The starting design was a 113-residue nanobody directed at a FadR/GntR family transcriptional regulator from Pseudomonadota, of which the sequence shown may be a single domain.

Target: NRGSLSDTVYEALHELITTGAFAENSRLPSENDLALEYKVSRPVLRQALSRLRNEGLVESRQGSGSFVSRRATGSISFG

Starting nanobody: QVQLQESGGGLVQPGGSLRLSCAASGTAFSNKARGWYRQAPGKERELVASILGKYLISYAESVEGRFTISRDNVKNTLYLQMNSLKPEDTAMYYCRDFYYDSWGQGTQVTVSS

Here is the predicted structure of the unmutated complex.
Amino acid sequence: NRGSLSDTVYEALHELITTGAFAENSRLPSENDLALEYKVSRPVLRQALSRLRNEGLVESRQGSGSFVSRRATGSISFG
Amino acid sequence: QVQLQESGGGLVQPGGSLRLSCAASGTAFSNKARGWYRQAPGKERELVASILGKYLISYAESVEGRFTISRDNVKNTLYLQMNSLKPEDTAMYYCRDFYYDSWGQGTQVTVSS
């Protein structure tokens, strides 16, 4: 069940990142704040973040936390 | 559908402050992701700040520490408190609802000495 929760968090964050809801190269909220937001344990959250990091959507900066990758923003069509 | 209306823009001196408001009406969901964008003449529209949940708040590096995004779920209103304003903050500011992909008409902020 932890894997299922992690998948849910991953999908939610993935959508926010790829649709441009985070400013490019911006700092992600802390792990504690993310865990509170999604109502999951920190290990479940870290699993989701690790997956995002492996896909290049998030990058860690030593001593500074995690950031949205410069190339992670999506384009939005205006119809 | 959600309708968004910005207000609070105006002319201000460098170092000054303004508070922008974005009222939502229609089928608005108070917990949904919203943000502020800005567009200066001749430049691309850029995301300035977003509030994506209770604890999920993001700022562009250029405004971090000077601008504060917040919302009032009772009034269905999104705010942008802008302090220590600089001439480069001059732009049309737009509110966006990410869920419905809806935009307001914008409110002009002009920072000039």

Numbering runs sequentially along each chain and follows no antibody scheme. All structures and outcomes here were computed from models of the interface, and none was measured.

The nanobody sat on the target mainly through CDR2. Its Leu52 lay against target Leu16, Ala21 and Phe22, and its Leu56 against Pro29, Leu34, Glu37 and Tyr38. Binder Tyr55 rested on the helical target residues Asp33, Leu36 and Glu37, and both it and Lys54 made backbone hydrogen bonds to Glu37. Along a target loop, binder Ser50 hydrogen-bonded to the Ala21 backbone, while Ser58 touched Phe22 and hydrogen-bonded to Ser26. Framework Leu47 covered target Phe22 and Ala23, and Phe98 of CDR3 met Ala21. This design was the first parent sequence, the running best against which mutants were compared.

Ser58→Asn lowered predicted affinity. The binder's serine had fitted beside target Phe22 and Ser26, whereas the mutant could not be placed on the target with confidence. Asparagine also forms hydrogen bonds, but its longer side chain may not have suited the local geometry in this sequence.

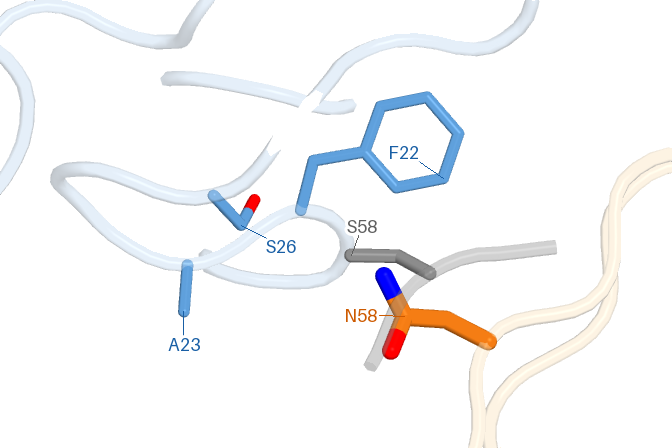
Ser58→Asn beside target Phe22, Ala23 and Ser26, with the old side chain gray, the new one orange and target residues blue. Each close-up shows one of several predicted models, with close polar atoms joined by dashes; a bond that most other predictions lack is treated as absent in the text.

Leu52→Asp was predicted to be neutral, and the parent sequence was kept. The aspartate still touched target Leu16 but gave up Ala21 and Phe22. Elsewhere, binder Leu47 lost Phe22, while Phe98 gained target Thr19 and Gly20. Those gains may have offset the losses, and position 52 evidently did not have to be hydrophobic.

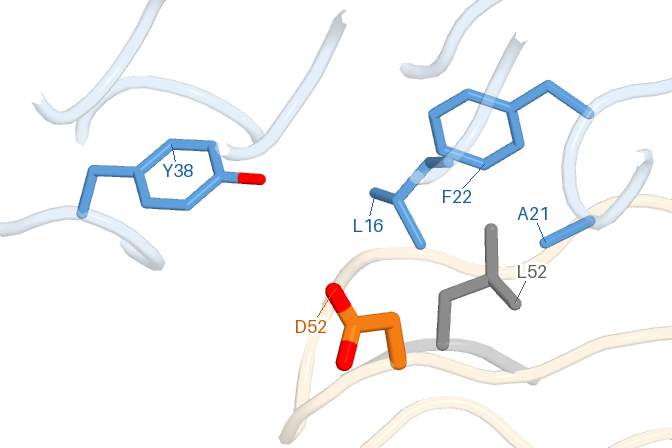
Leu52→Asp with target Leu16, Ala21, Phe22 and Tyr38.

With Ala33→Val, in CDR1, the nanobody was much less likely to bind, by the model. The alanine had made no consistent contact with the target, and the mutant had no reliable binding mode. The contacts did not explain so large an effect.

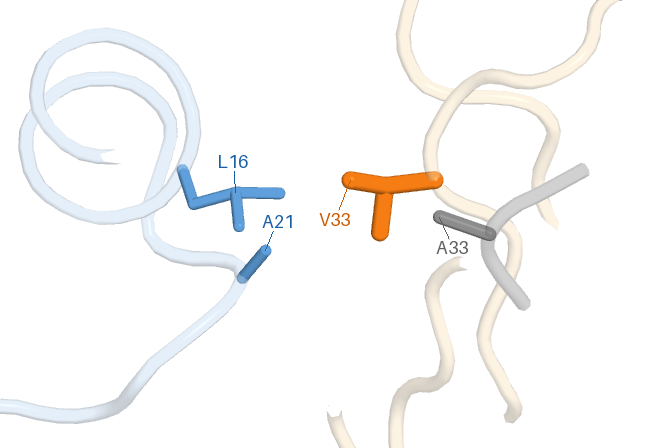
Ala33→Val near target Leu16 and Ala21.

Ser58→Phe was predicted to be deleterious. It replaced the hydroxyl that bonded to target Ser26 with a bulky ring unable to make that bond, and the complex became uncertain. Any benefit of an aromatic neighbor for target Phe22 apparently fell short of the cost.

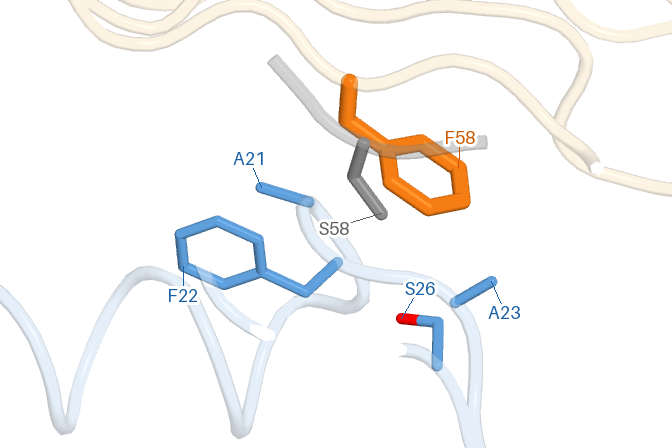
Ser58→Phe with target Ala21, Phe22, Ala23 and Ser26.

Predicted affinity fell sharply with Tyr55→Pro, and no dependable pose emerged. The tyrosine had lain across target Asp33, Leu36 and Glu37 while its backbone bonded to Glu37. Proline has a much smaller surface, lacks an amide hydrogen and restricts the backbone, so it could have disturbed both the packing and the shape of CDR2.

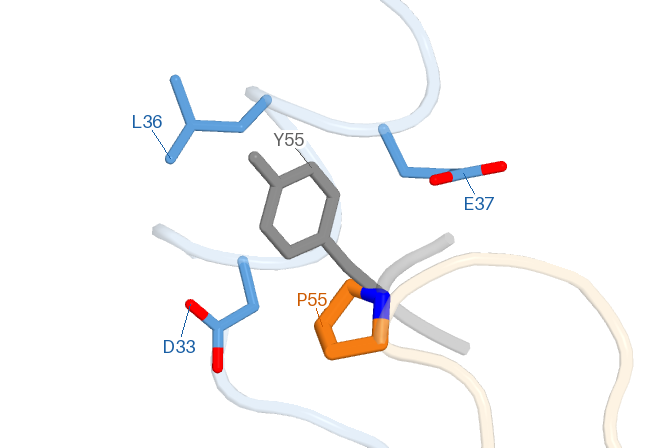
Tyr55→Pro against target Asp33, Leu36 and Glu37.

Ser50→Asp was predicted to be strongly deleterious. The binder's serine had hydrogen-bonded to the backbone of target Ala21, and without it the model found no convincing placement. Aspartate is larger, charged and normally unable to donate a hydrogen bond, probably a poor match for a site so close to the target's main chain.

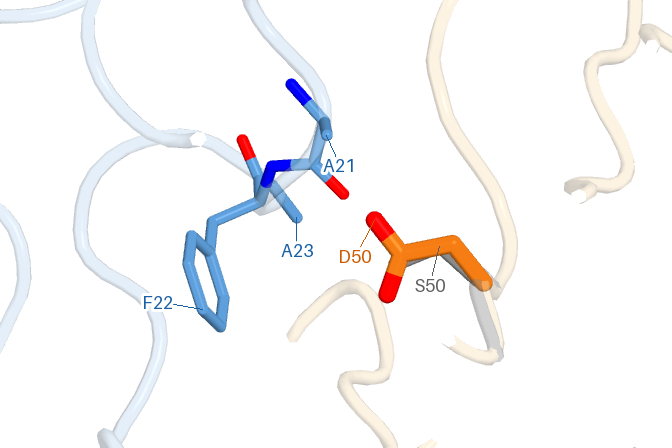
Ser50→Asp laid onto the parent sequence's pose, with target Ala21, Phe22 and Ala23.

For Tyr55→Phe + Ser58→Ala + Phe98→Leu, predicted affinity was far lower. The substitutions removed a hydroxyl beside the target helix, the hydroxyl that bonded to target Ser26, and the ring that touched target Ala21. Each was chemically modest, but together they left the binding mode unresolved, and their separate effects could not be told apart.

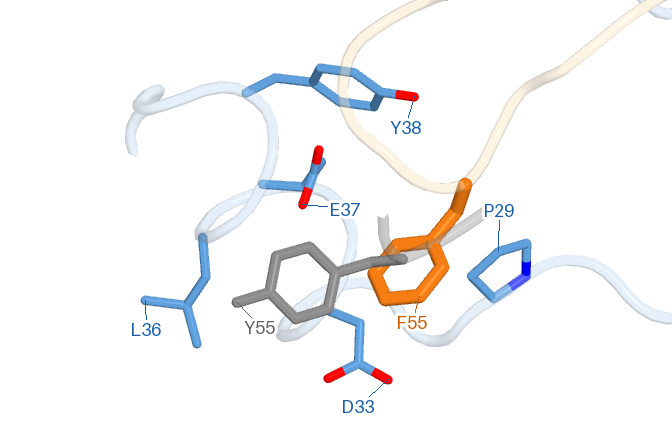
Tyr55→Phe, one of this mutant's substitutions, with target Pro29, Asp33, Leu36, Glu37 and Tyr38.

Leu52→Phe + Leu56→Lys + Arg96→Phe made binding much less likely, by the model, which could not settle on a complex. Binder Arg96 had only grazed target Thr19, but both leucines had been well engaged. A charge among target Pro29, Leu34 and Tyr38 was one plausible cause, and crowding near Leu16 and Phe22 was another.

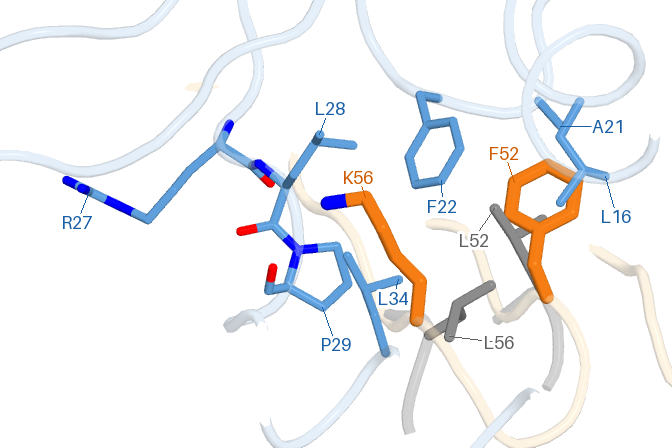
Leu56→Lys and Leu52→Phe laid onto the parent sequence's pose, with target residues including Leu16, Phe22, Pro29 and Leu34.

Predicted affinity rose with Ala33→Val + Leu52→Lys + Ser58→Asn, and this mutant became the parent sequence. Binder Asn58 kept the serine's contact with target Phe22 and its hydrogen bond to Ser26, and added bonds to the backbone of Ala23 and Arg27. An amide can both donate and accept, which suits an exposed loop backbone. Binder Lys52 touched target Leu16 but not Ala21 or Phe22, Val33 brushed Leu16 and Ala21, and Leu47 lost Phe22.

Both Val33 and Asn58 had been predicted to be deleterious alone, so their effects depended on the surrounding sequence. Replacing Leu52 may have let the nanobody settle in a way that accommodated them, but no single substitution could be credited.

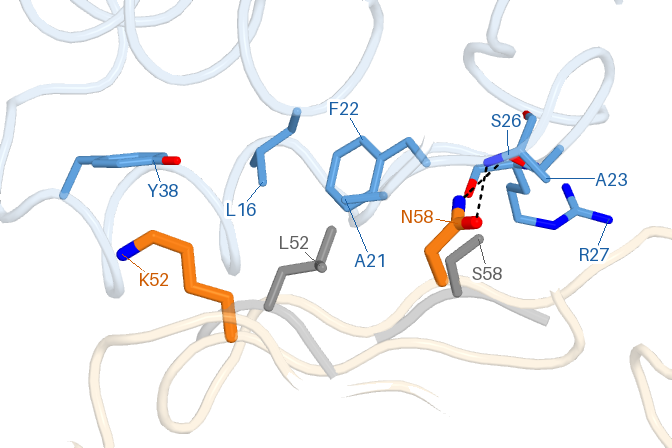
Ser58→Asn and Leu52→Lys with target residues including Leu16, Phe22, Ala23, Ser26 and Arg27.

Phe29→Ile left predicted affinity about the same and was not carried forward. Neither side chain at this CDR1 position made lasting contact with the target, consistent with a tolerated exchange of hydrophobic residues away from the interface.

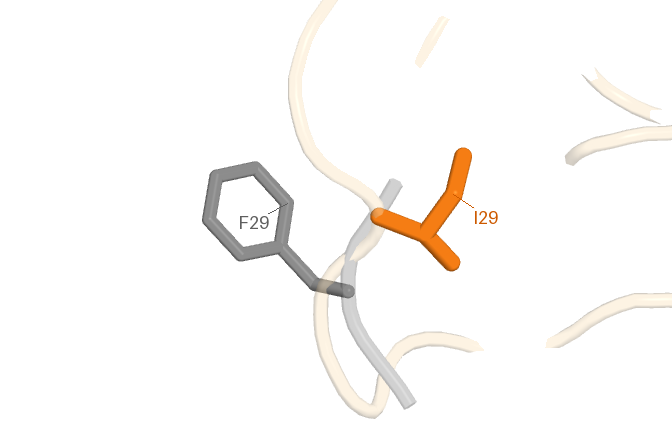
Phe29→Ile, with no target residue close enough to be drawn.

The combination Tyr55→Asn + Leu56→Ser + Phe98→His was predicted to be highly deleterious. The original residues had covered the target helix around Leu34 and Glu37 and the loop at Ala21. All the replacements were smaller or more polar, and the mutant lacked a trustworthy pose. Loss of nonpolar surface was a likely reason, although the shares of the three positions were unknown.

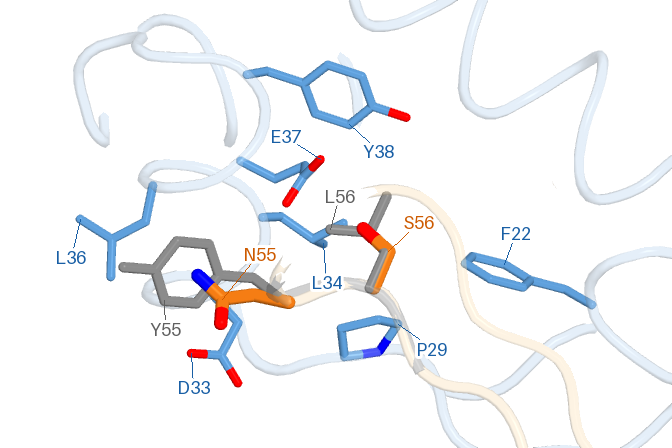
Leu56→Ser and Tyr55→Asn laid onto the parent sequence's pose, with target residues including Pro29, Asp33, Leu34, Leu36, Glu37 and Tyr38.

Ala28→Asp gave a lower predicted affinity. This CDR1 position had no regular target partner before or after, so the contacts offered no explanation. An indirect effect of the added negative charge was possible.

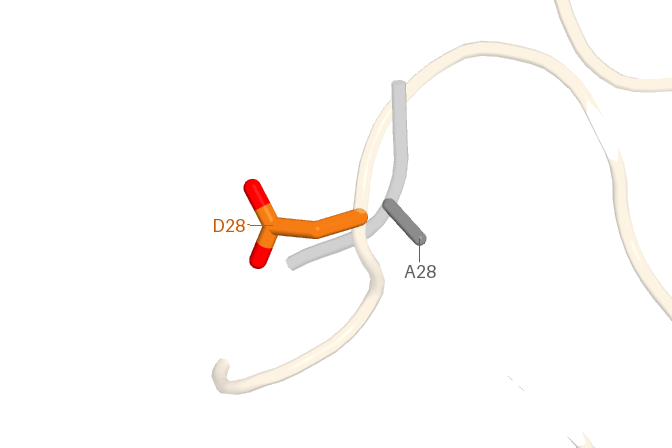
Ala28→Asp, with no target residue near enough to be shown.

By the model, Tyr55→Met + Leu56→Met + Asn58→Phe was far less likely to bind, and its position on the target was uncertain. The methionines stayed hydrophobic but changed the shapes presented to the target helix. Phenylalanine could not reproduce the asparagine's hydrogen bonds to target Ala23, Ser26 and Arg27. It had also fared poorly at position 58 alone, which made it a suspect without clearing the methionines.

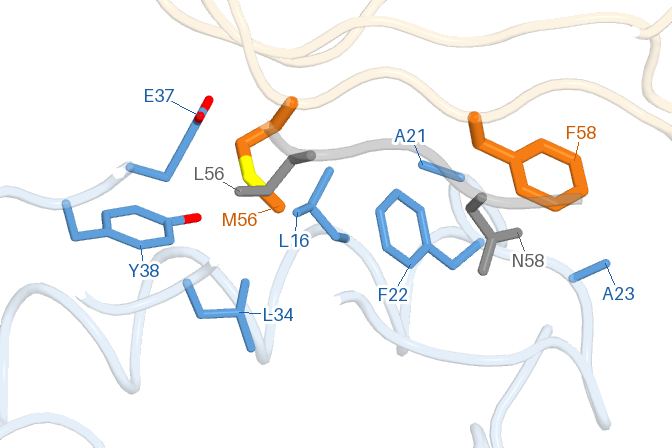
Leu56→Met and Asn58→Phe with target residues including Phe22, Ala23, Leu34, Glu37 and Tyr38.

Leu56→Glu caused a steep fall in predicted affinity and left no well-defined complex. The binder's leucine had nestled among target Pro29, Leu34, Glu37 and Tyr38. Glutamate would bring a charge into this largely nonpolar patch, next to the like charge of Glu37. Together with the mutants carrying lysine, serine or methionine here, this suggested that the site favored leucine's hydrophobicity and perhaps its shape.

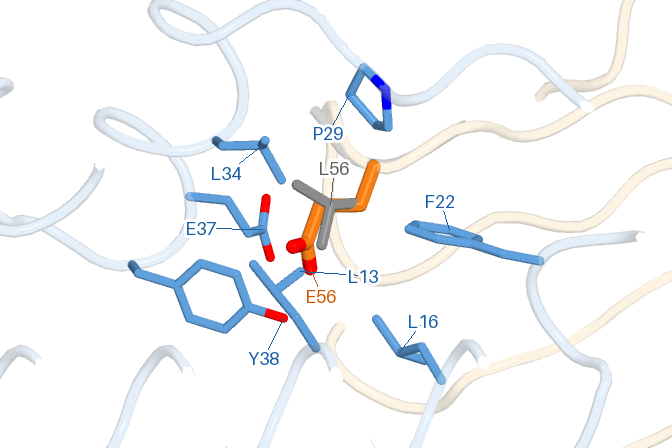
Leu56→Glu laid onto the parent sequence's pose, with target residues including Phe22, Pro29, Leu34, Glu37 and Tyr38.

Ile57→Arg was predicted to be strongly beneficial and was carried into the parent sequence. Like the isoleucine, the arginine made only glancing contact with target Pro29. The gains appeared elsewhere: binder Leu47 recovered target Phe22, and Leu56 extended to Asp33. In the new parent sequence, Lys52 also formed a salt bridge with target Glu37. Arginine may have helped to seat CDR2, or complemented the acidic target helix from a distance, but its own contacts did not account for the improvement.

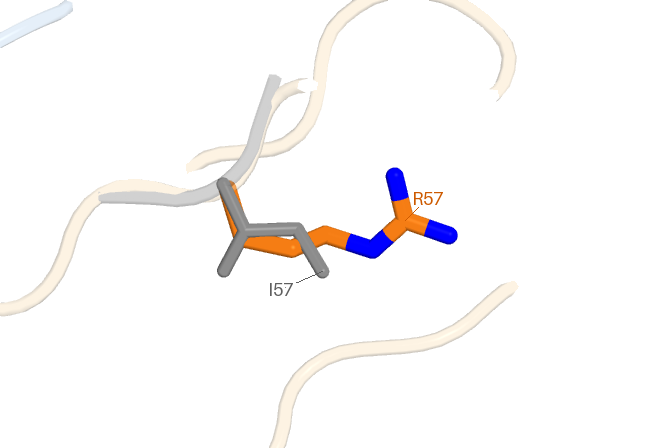
Ile57→Arg, with no target residue within drawing range.

Predicted affinity was much lower for Lys52→His + Tyr55→Ile + Arg57→Trp, which could not be modelled reliably on the target. Histidine, shorter and mostly uncharged, was unlikely to keep the lysine's salt bridge to target Glu37. Isoleucine removed the ring lying along the helix, and tryptophan displaced the newly gained arginine. Any of these could have contributed.

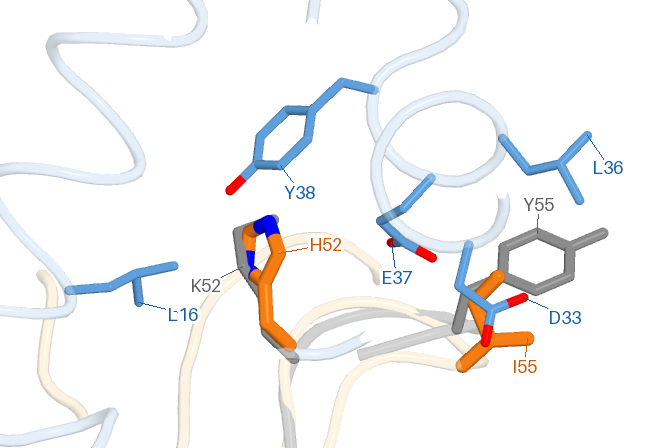
Tyr55→Ile and Lys52→His with target Leu16, Asp33, Leu36, Glu37 and Tyr38.

Ala28→Pro + Asn31→Tyr + Lys52→Leu sharply reduced predicted affinity. The restored leucine still touched target Leu16, but the salt bridge to Glu37 was gone, and binder Leu47 again lost Phe22. Positions 28 and 31 stayed clear of the target. Losing the charge pair was the most visible explanation, though the CDR1 substitutions could have acted indirectly.

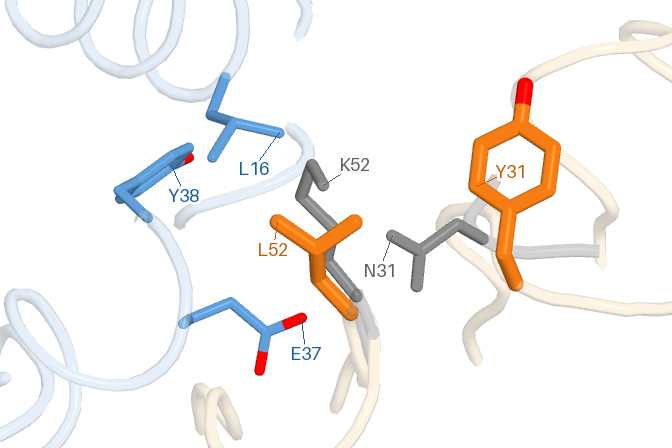
Lys52→Leu and Asn31→Tyr with target Leu16, Glu37 and Tyr38.

The best design overall carried Ala33→Val + Leu52→Lys + Ile57→Arg + Ser58→Asn. Its predicted affinity was far higher than that of the starting design, and its interface was modelled with confidence.

Final nanobody: QVQLQESGGGLVQPGGSLRLSCAASGTAFSNKVRGWYRQAPGKERELVASIKGKYLRNYAESVEGRFTISRDNVKNTLYLQMNSLKPEDTAMYYCRDFYYDSWGQGTQVTVSS

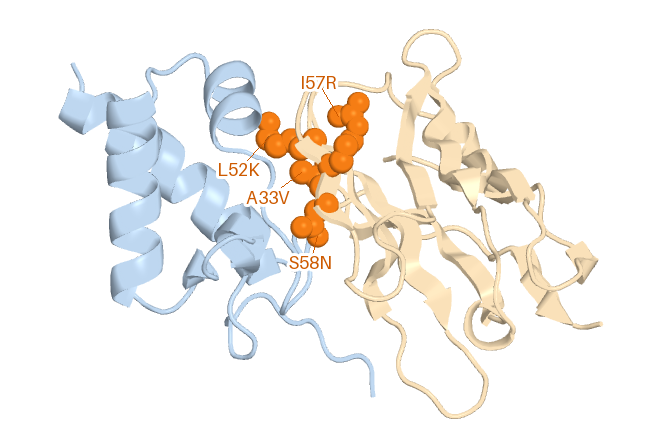
The whole final complex, with the target pale blue, the binder pale orange and side chains that differ from the start as orange spheres.

Against this target, the predictions favored a CDR2 that joined the helix at target Asp33 to Tyr38 with the loop from Ala21 to Arg27. On the helix side, they favored aromatic Tyr55, hydrophobic Leu56 and backbone hydrogen bonds from positions 54 and 55 to target Glu37. Position 52 tolerated varied chemistry, but the best design used a lysine long enough to touch target Leu16 and pair with Glu37. Arginine was preferred to isoleucine at 57, despite little direct contact.

On the loop side, the predictions favored a small hydrogen-bonding serine at 50 and an asparagine at 58, the latter seen to help only in the company of Val33 and Lys52. Around this core, binder Leu47 covered target Phe22 and Ala23, Phe98 met Gly20 and Ala21, and Trp103 met Phe78. Binder Glu61 hydrogen-bonded to target Asn25, and Glu64 formed a salt bridge with Arg27. Of these outer positions, only 98 was varied, and never alone.

The predictions argued against acidic residues at binder positions 28, 50 and 56, proline at 55 and phenylalanine at 58. Every mutant that replaced Tyr55 or Leu56 was predicted to bind far more weakly, so these were the residues most worth preserving.